# Reading a minibinder's interface with a Propioniciclava protein

Our target today is an NAD(P)-binding domain-containing protein from Propioniciclava, possibly just one domain of it. The site spans its N-terminal strand, the loop and helix that follow, and a helix near its C-terminus.

Here is the target: MFEALSPRGDMAGKVEGVFDQVLTLAREHGTRLGILGGASSLLVSPDGPRLIDADPVPDEVRPEADLGIHKLEVLKAAGDDLDWFYLSPPADFGAWVPSTETGEYRTSDDVLLRSPDGSSQISAADLALAVLDEIEQPRHHRRRFHVAH

And here is the starting binder, 71 residues long: RREERRRAAEFLARVFENAAEASAFVTAPYLLAGRPFIVVGPLPRDPVSDEEFERDSREQLARLRRQLDAQ

Predicted complex (target, then binder):
């Protein structure tokens, strides 16, 4: 099962309850749960700090960042009865990122990936590819990973 | 099998492109490499009332439970 809900726009304040119920159902059925998370808890370098501490978000996107961090904390506390993965998108991910499929992406565990120009991006098509690759060949169990171009 | 992966990839790409515009969510079952998987993703549509959202959410979560029970 893969949950990709965002608390933006009309969904603001509504998705936390859905996450809780999806998590409960995954536990009850022993189903692997994948979550599209946030970039805010990624480390800017191996020694930190977190992206949200180094580059605070505007007030209007803070609830999304906080929910992404909260979901990761909940999953880390879930214990051994749930198999899960949490995929952090790049820092500059959103509707403004081109949808071109390249078929390639880089992977990190906890450290934010940047291109030489300082950008942190992926296309929606290559992010989808990364999710399907993880479902077909599970490489991450009860941990976060991160992908970018 | 390859066709089903391609349809799943296209759906996920649309989910990621539309995450900020969604006012509902859908549960979409797929078969990937002989493994069932379910995507819970946003559905782009016109804004709905809180009452309508809650009703649709209960229906989608009930559908999700039925899909999981069938596995």
């Amino acid at each position: 099962m893969f949950e990709a809900l965002s608390p933006r726009g009309d969904m603001a304040g509504k998705v936390e309850g859905v996450f809780d119920q999806v998590l409960t159902l995954a536990r009850e059925h022993g189903t692997r749960l994948g979550i599209l998370g946030g970039a805010s808890s990624l480390l800017v370098s191996p020694d930190g700090p977190r992206l949200i501490d180094a580059d605070p978000v505007p007030d209007e996107v803070r609830p999304e960042a906080d929910l992404g961090i909260h979901k990761l904390e909940v999953l880390k506390a879930a214990g051994d009865d749930l198999d899960w993965f949490y995929l952090s998108p790049p820092a500059d991910f959103g509707a403004w990122v081109p949808s071109t499929e390249t078929g390639e992406y880089r992977t990190s565990d906890d450290v934010l990936l940047r291109s030489p120009d300082g950008s942190s991006q992926i296309s929606a098509a290559d992010l989808a590819l990364a999710v399907l690759d993880e479902i077909e060949q599970p490489r991450h169990h009860r941990r976060r990973f991160h992908v970018a171009h | 099998r390859r066709e089903e992966r391609r349809r799943a990839a296209e759906f996920l790409a649309r989910v990621f492109e539309n995450a900020a515009e969604a006012s509902a969510f859908v549960t979409a079952p797929y078969l990937l490499a002989g493994r069932p998987f379910i995507v819970v993703g946003p559905l782009p549509r016109d804004p709905v009332s809180d009452e309508e959202f809650e009703r649709d959410s209960r229906e989608q979560l009930a559908r999700l439970r039925r899909q999981l029970d069938a596995q």

Every structure and every verdict on binding you will hear comes from computation, with nothing measured. We compare each mutant with the working design, the best so far, and carry mutations forward only when they improve on it.

## The first helix and the strands

We begin with F16V. In the binder's first helix, F16 reaches target F2, L36, F93, A124, L127, A128 and V131. Versus the working design, F16V is predicted to bind about equally well. The valine keeps only F93 of those partners and picks up target G94 and A95, while binder F37 and V40 gain contacts with target F2 and V22. Those adjustments may offset the missing ring. We keep F16.

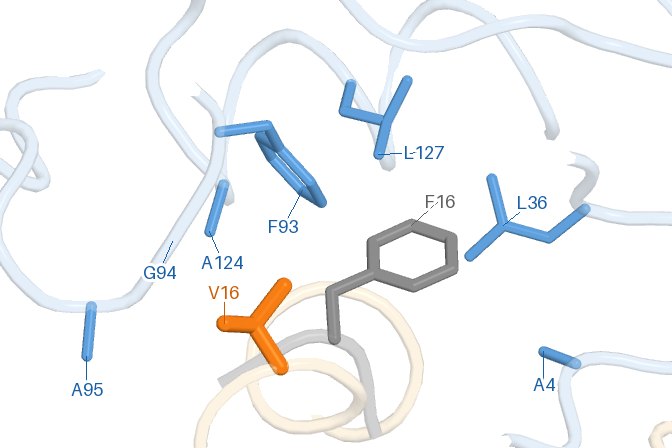
F16V beside target L36, F93, G94, A95 and A124, with the old side chain in gray, the new one in orange and target residues in blue. Dashes in these pictures mark polar contacts in a single prediction; the text goes by what most predictions agree on, which may be fewer bonds.

Next is L32V, in the binder's first strand, where leucine lies against target L132, I135 and E136. When you put L32V into the binder, predicted affinity rises. Valine retains those partners, and binder F37 now reaches target F2. Valine's branched shape suits a strand, and its smaller size may let the neighbors settle closer. L32V joins the working design.

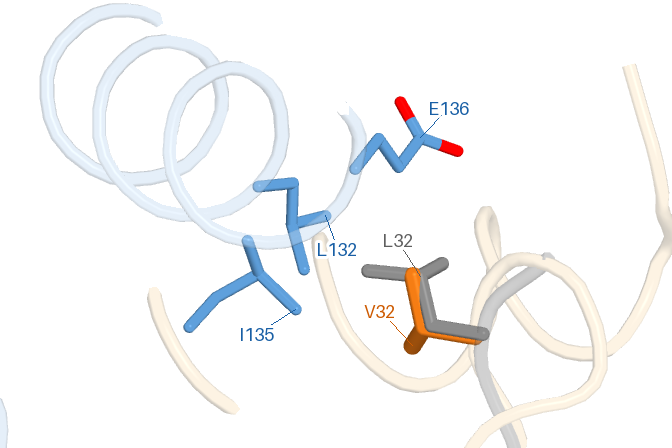
L32V with target L132, I135 and E136.

In the second strand, we try I38R. Binder I38 makes a backbone hydrogen bond with target F2, pairing strand with strand. Owing to I38R, the modelled complex weakens. The hydrogen bond survives and arginine touches target M1, but binder A13 loses target A124 and binder L68 loses target L25. Perhaps isoleucine helps hold the binder's shape in a way that a long, charged side chain cannot.

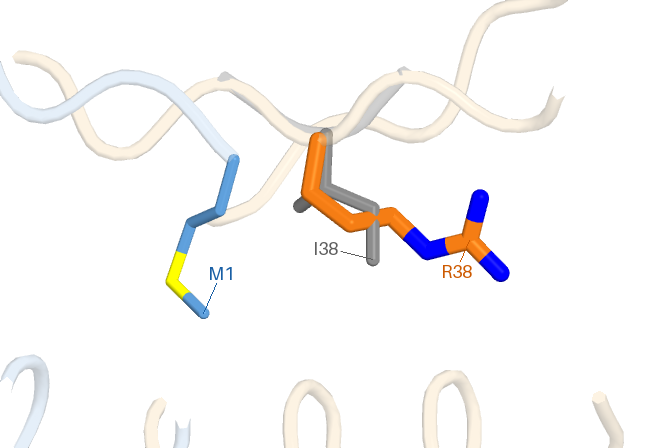
I38R next to target M1.

## The ends of the helices

Now D69E, near the end of the binder's second helix, where aspartate hydrogen-bonds to target H29. This mutation leaves predicted binding about where it is. The longer glutamate rests against H29 without the hydrogen bond, which suggests that this particular bond is dispensable. D69 stays.

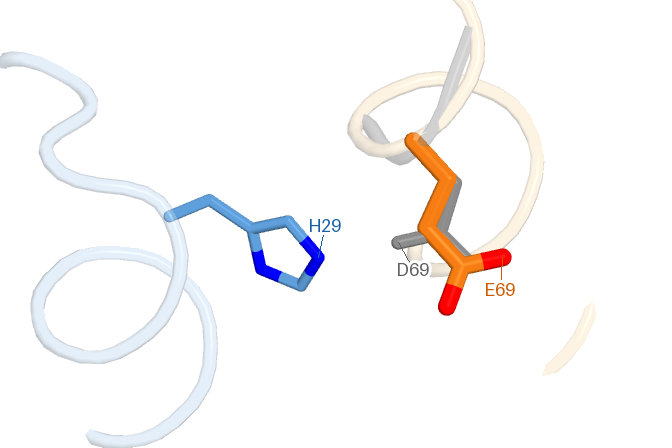
D69E alongside target H29.

Back in the first helix, consider L12E. Binder L12 sits among target F2, A128, V131 and L132. Against the working design, L12E is predicted to bind far worse. The model cannot place this mutant reliably, so we have no new contacts to read. The likely trouble is burying a carboxylate among nonpolar groups, where it gives up water and finds no compensating partner.

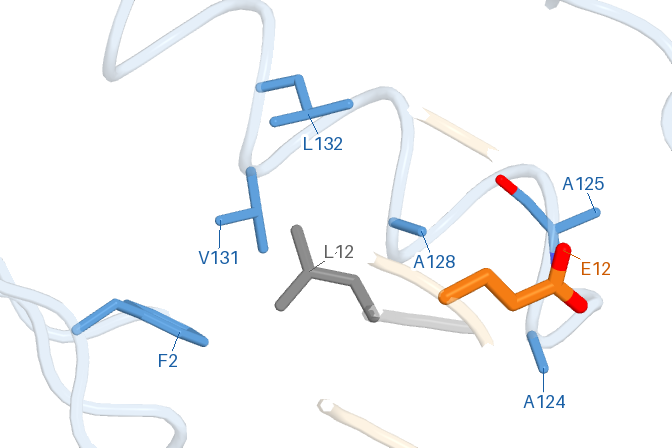
L12E near target F2, A128, V131 and L132.

Two turns earlier comes R5M. Binder R5 lies along target L132 and E136 and forms salt bridges with D133 and E136. Put methionine here, and predicted affinity falls. It still touches E136, but the salt bridges and the L132 contact are gone. Arginine probably fits because it offers both a hydrocarbon stem for the leucine and a positive tip for the acids.

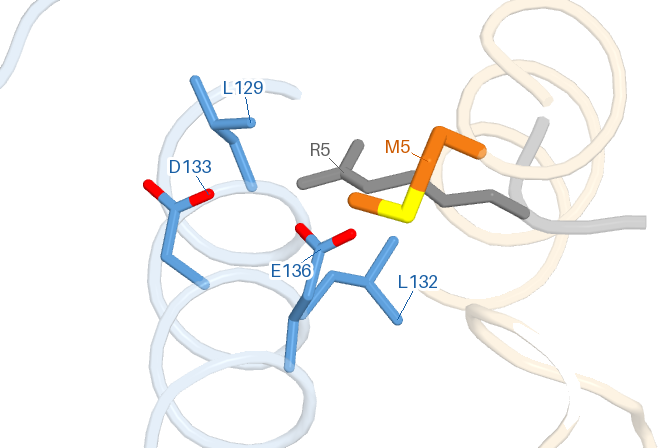
R5M with target L132, D133 and E136.

## Along the strands

This mutant combines F16V, R35I and P42L. Binder F16 occupies its nonpolar pocket, R35 hydrogen-bonds to the backbone of target I135 and E136, and P42 grazes target A4 and L5. With these mutations, the modelled complex weakens.

V16 reaches a smaller part of the pocket, I35 touches I135 and E136 without hydrogen bonding, and L42 meets L5. Binder V32 also loses target L132 and I135. Since F16V alone was tolerated, we might suspect the other mutations, perhaps the loss of arginine's hydrogen bonds. But that earlier test preceded L32V, so we cannot assign the blame.

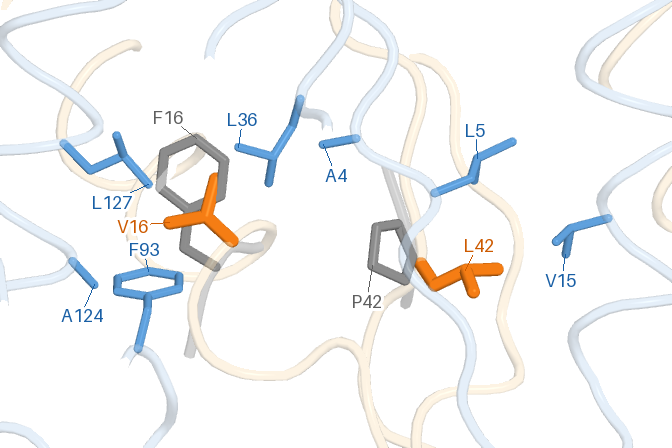
F16V and P42L with target A4, L5, L36, F93, A124 and L127.

Now A24G, in the binder's first strand, where alanine only brushes target M11. This mutation strengthens predicted binding. Glycine is just as marginal a contact for M11, but next door, binder S23 gains a hydrogen bond to target D10. Glycine's backbone freedom may let the serine line up with that carboxylate. We carry A24G forward with L32V.

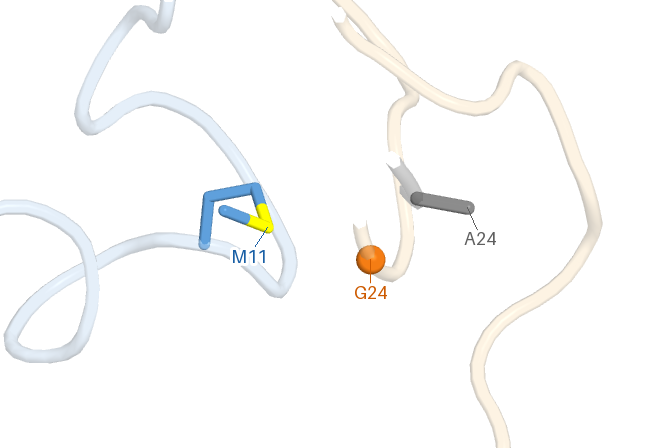
A24G near target M11.

Further along is P29A. Binder P29 has no lasting contact with the target. Compared with the working design, P29A is predicted to bind worse. Alanine makes no lasting contact either, so the contacts don't explain this one. Proline restricts the backbone and may help shape the binder.

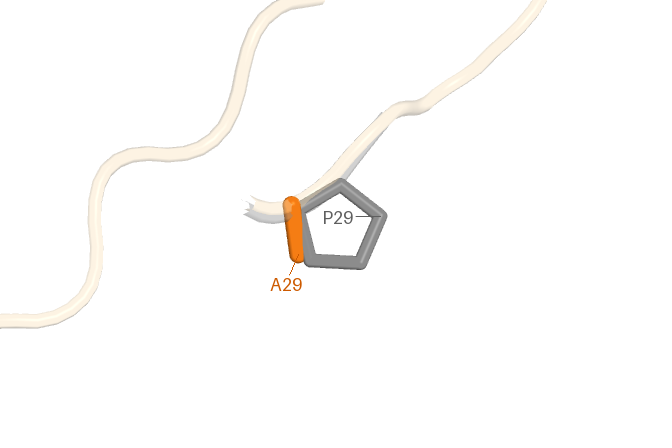
P29A, with no target residue close enough to be drawn.

Then F37V, in the second strand, where the binder's ring spans target F2, L132 and I135. When you introduce F37V, expected affinity drops. Valine keeps only I135. It seems too short to bridge the target's N-terminal strand and its C-terminal helix, however well it suits a strand.

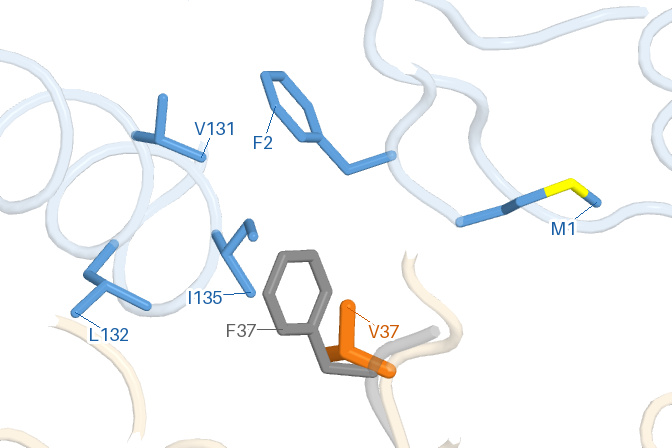
F37V with target F2, L132 and I135.

## The helical faces

Take R5L, A13P and V15M together, all in the binder's first helix. R5 holds its salt bridges to target D133 and E136, A13 touches target A124, and V15 skims target A4. Owing to this combination, the modelled complex weakens greatly.

Binder L5 makes no salt bridges and only grazes target L132 and E136. P13 touches target A124, A125 and A128, and M15 meets A4, but binder L12, F37 and V40 each lose a partner. Removing the arginine's charge probably hurts, as with R5M, and a mid-helix proline interrupts backbone hydrogen bonding. We cannot separate these effects.

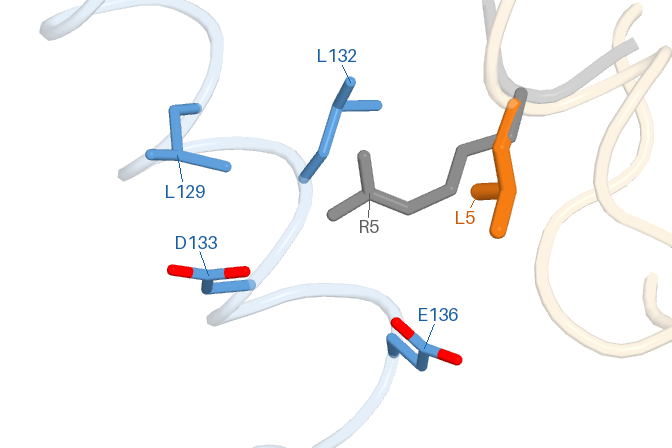
R5L with target L132, D133 and E136.

The next mutant carries F16A, F53H and L61A. Binder F16 fills the pocket around target F93 and L127, while in the second helix F53 contacts target M11 and K14, and L61 contacts target Q21. Together, these mutations sharply weaken predicted binding. No dependable bound arrangement emerges. Removing nonpolar surface from both helices at once is a plausible cause, though we cannot single out any mutation.

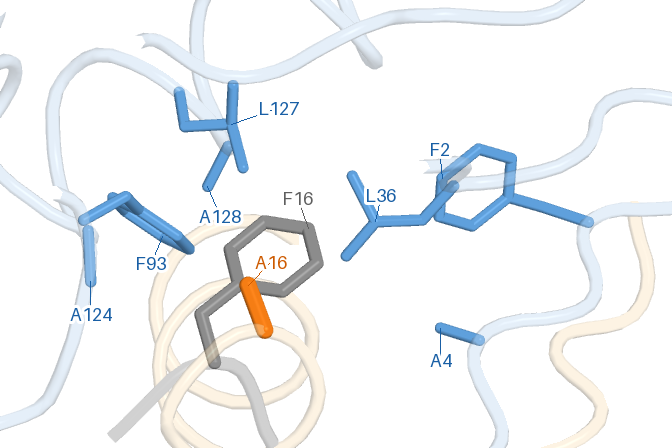
F16A amid target F2, L36, F93, A124, L127 and A128.

## The strand pairing and the second helix

We return to binder I38, backbone-bonded to target F2, with I38Y. Versus the working design, this mutant is predicted to bind worse. The backbone bond persists, but binder F37 loses target L132 and, as with arginine, binder L68 loses target L25. Both replacements are larger and lack isoleucine's branch next to the backbone, so a compact, branched residue may be what keeps this region in place.

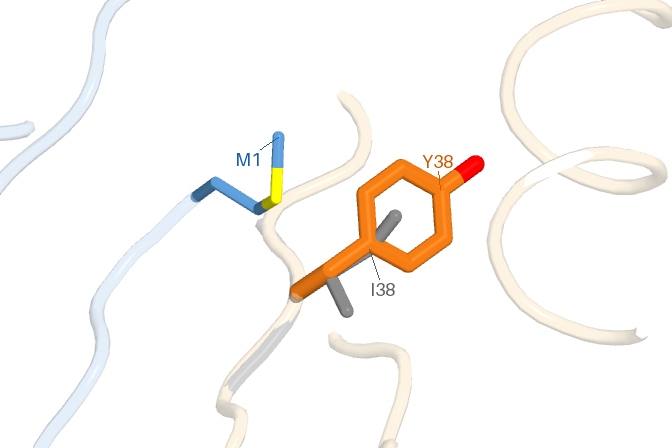
I38Y next to target M1.

Now L64V, in the second helix, where binder L64 touches target M1 and L25. Swap in valine, and predicted affinity falls. Those contacts remain, but binder S23 loses its hydrogen bond to target D10, and binder A13 loses target A124. Valine is shorter and less comfortable in a helix, so it may shift how the binder sits. Notice that the same substitution helped at strand position 32.

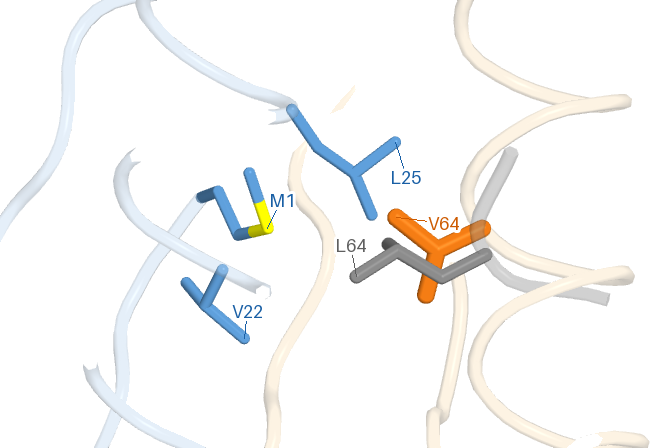
L64V with target M1, V22 and L25.

## The first helix and the loop

Here is L12M, at the binder leucine surrounded by target F2, A128, V131 and L132. With L12M, the modelled complex holds about as well as before. Methionine reaches the same partners. Set beside L12E, this suggests that nonpolar character matters more here than exact shape. We keep L12.

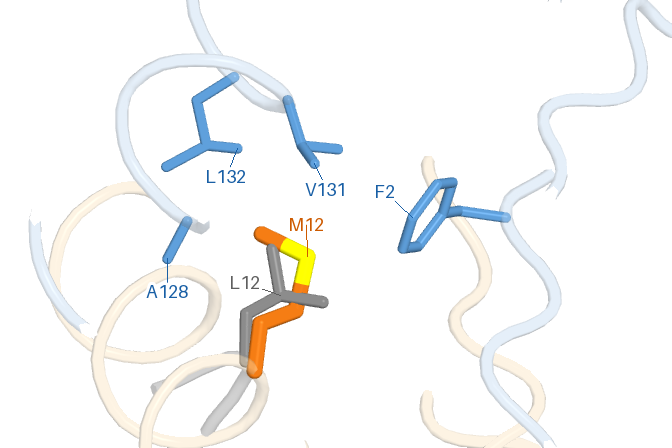
L12M among target F2, A128, V131 and L132.

Now combine F11E, A13V and V48I. In the binder's first helix, F11 has no consistent target contact and A13 touches target A124. In the loop before the second helix, V48 lightly brushes target D10. This set of mutations strengthens predicted binding.

Binder E11 still has no consistent partner, V13 reaches target A125 as well as A124, and I48 hydrogen-bonds to target D10 through its own backbone. Elsewhere, binder A33 and R35 gain contacts with target E136, while binder E17 and V40 lose target A124 and L5. Fuller coverage of the small alanines and a better-seated loop could both contribute, but no mutation is tested alone. All three enter the working design.

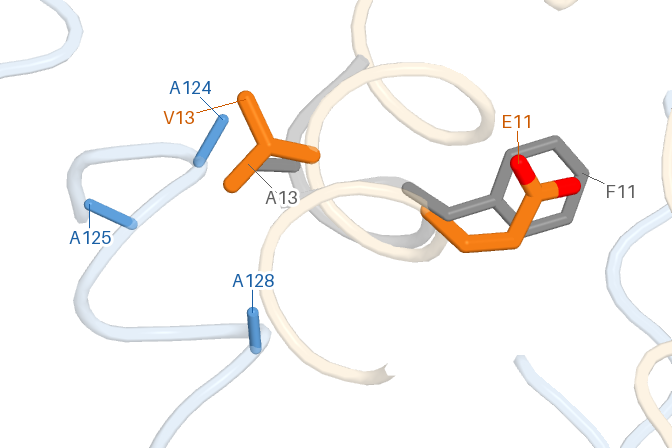
A13V and F11E with target A124, A125 and A128.

## What this target wants

The best design overall carries F11E, A13V, A24G, L32V and V48I. It is predicted to bind far better than the start, with a confidently modelled interface.

Its sequence is: RREERRRAAEELVRVFENAAEASGFVTAPYLVAGRPFIVVGPLPRDPISDEEFERDSREQLARLRRQLDAQ

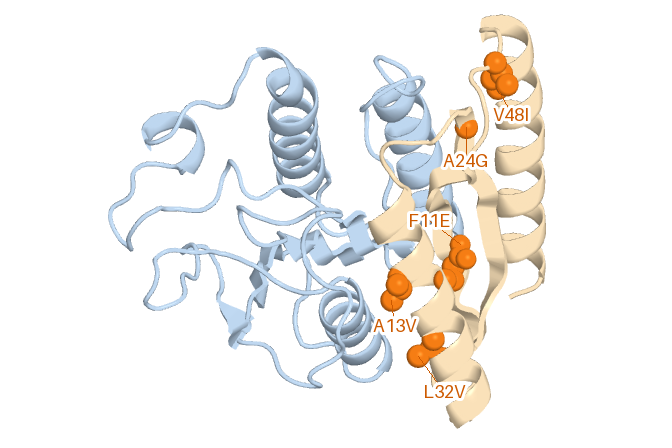
The whole final complex, with the target in pale blue, the binder in pale orange and side chains that differ from the start as orange spheres.

The predictions favor a nonpolar center against target F2 and the helix bearing A128, V131, L132 and I135. On the binder, that means leucine or methionine at 12, phenylalanine rather than valine at 37, and valine over leucine at 32. Position 16 keeps phenylalanine, although valine alone was tolerated in the starting design.

Around that center, they favor arginine at binder position 5 for target D133 and E136, isoleucine at 38 where the strands pair, and leucine at 64 against target M1 and L25. Glycine at 24 is favored, perhaps by helping binder S23 bond to target D10, and so is proline at 29. Binder position 69 accepts either acid, while E11, V13 and I48 are supported only as a group.

The predictions argue against burying a charge at binder position 12, removing the charge at 5, putting bulkier residues at 38, or shortening the side chains at 37 and 64. They also advise caution with proline inside the first helix and with stripping several nonpolar contacts at once.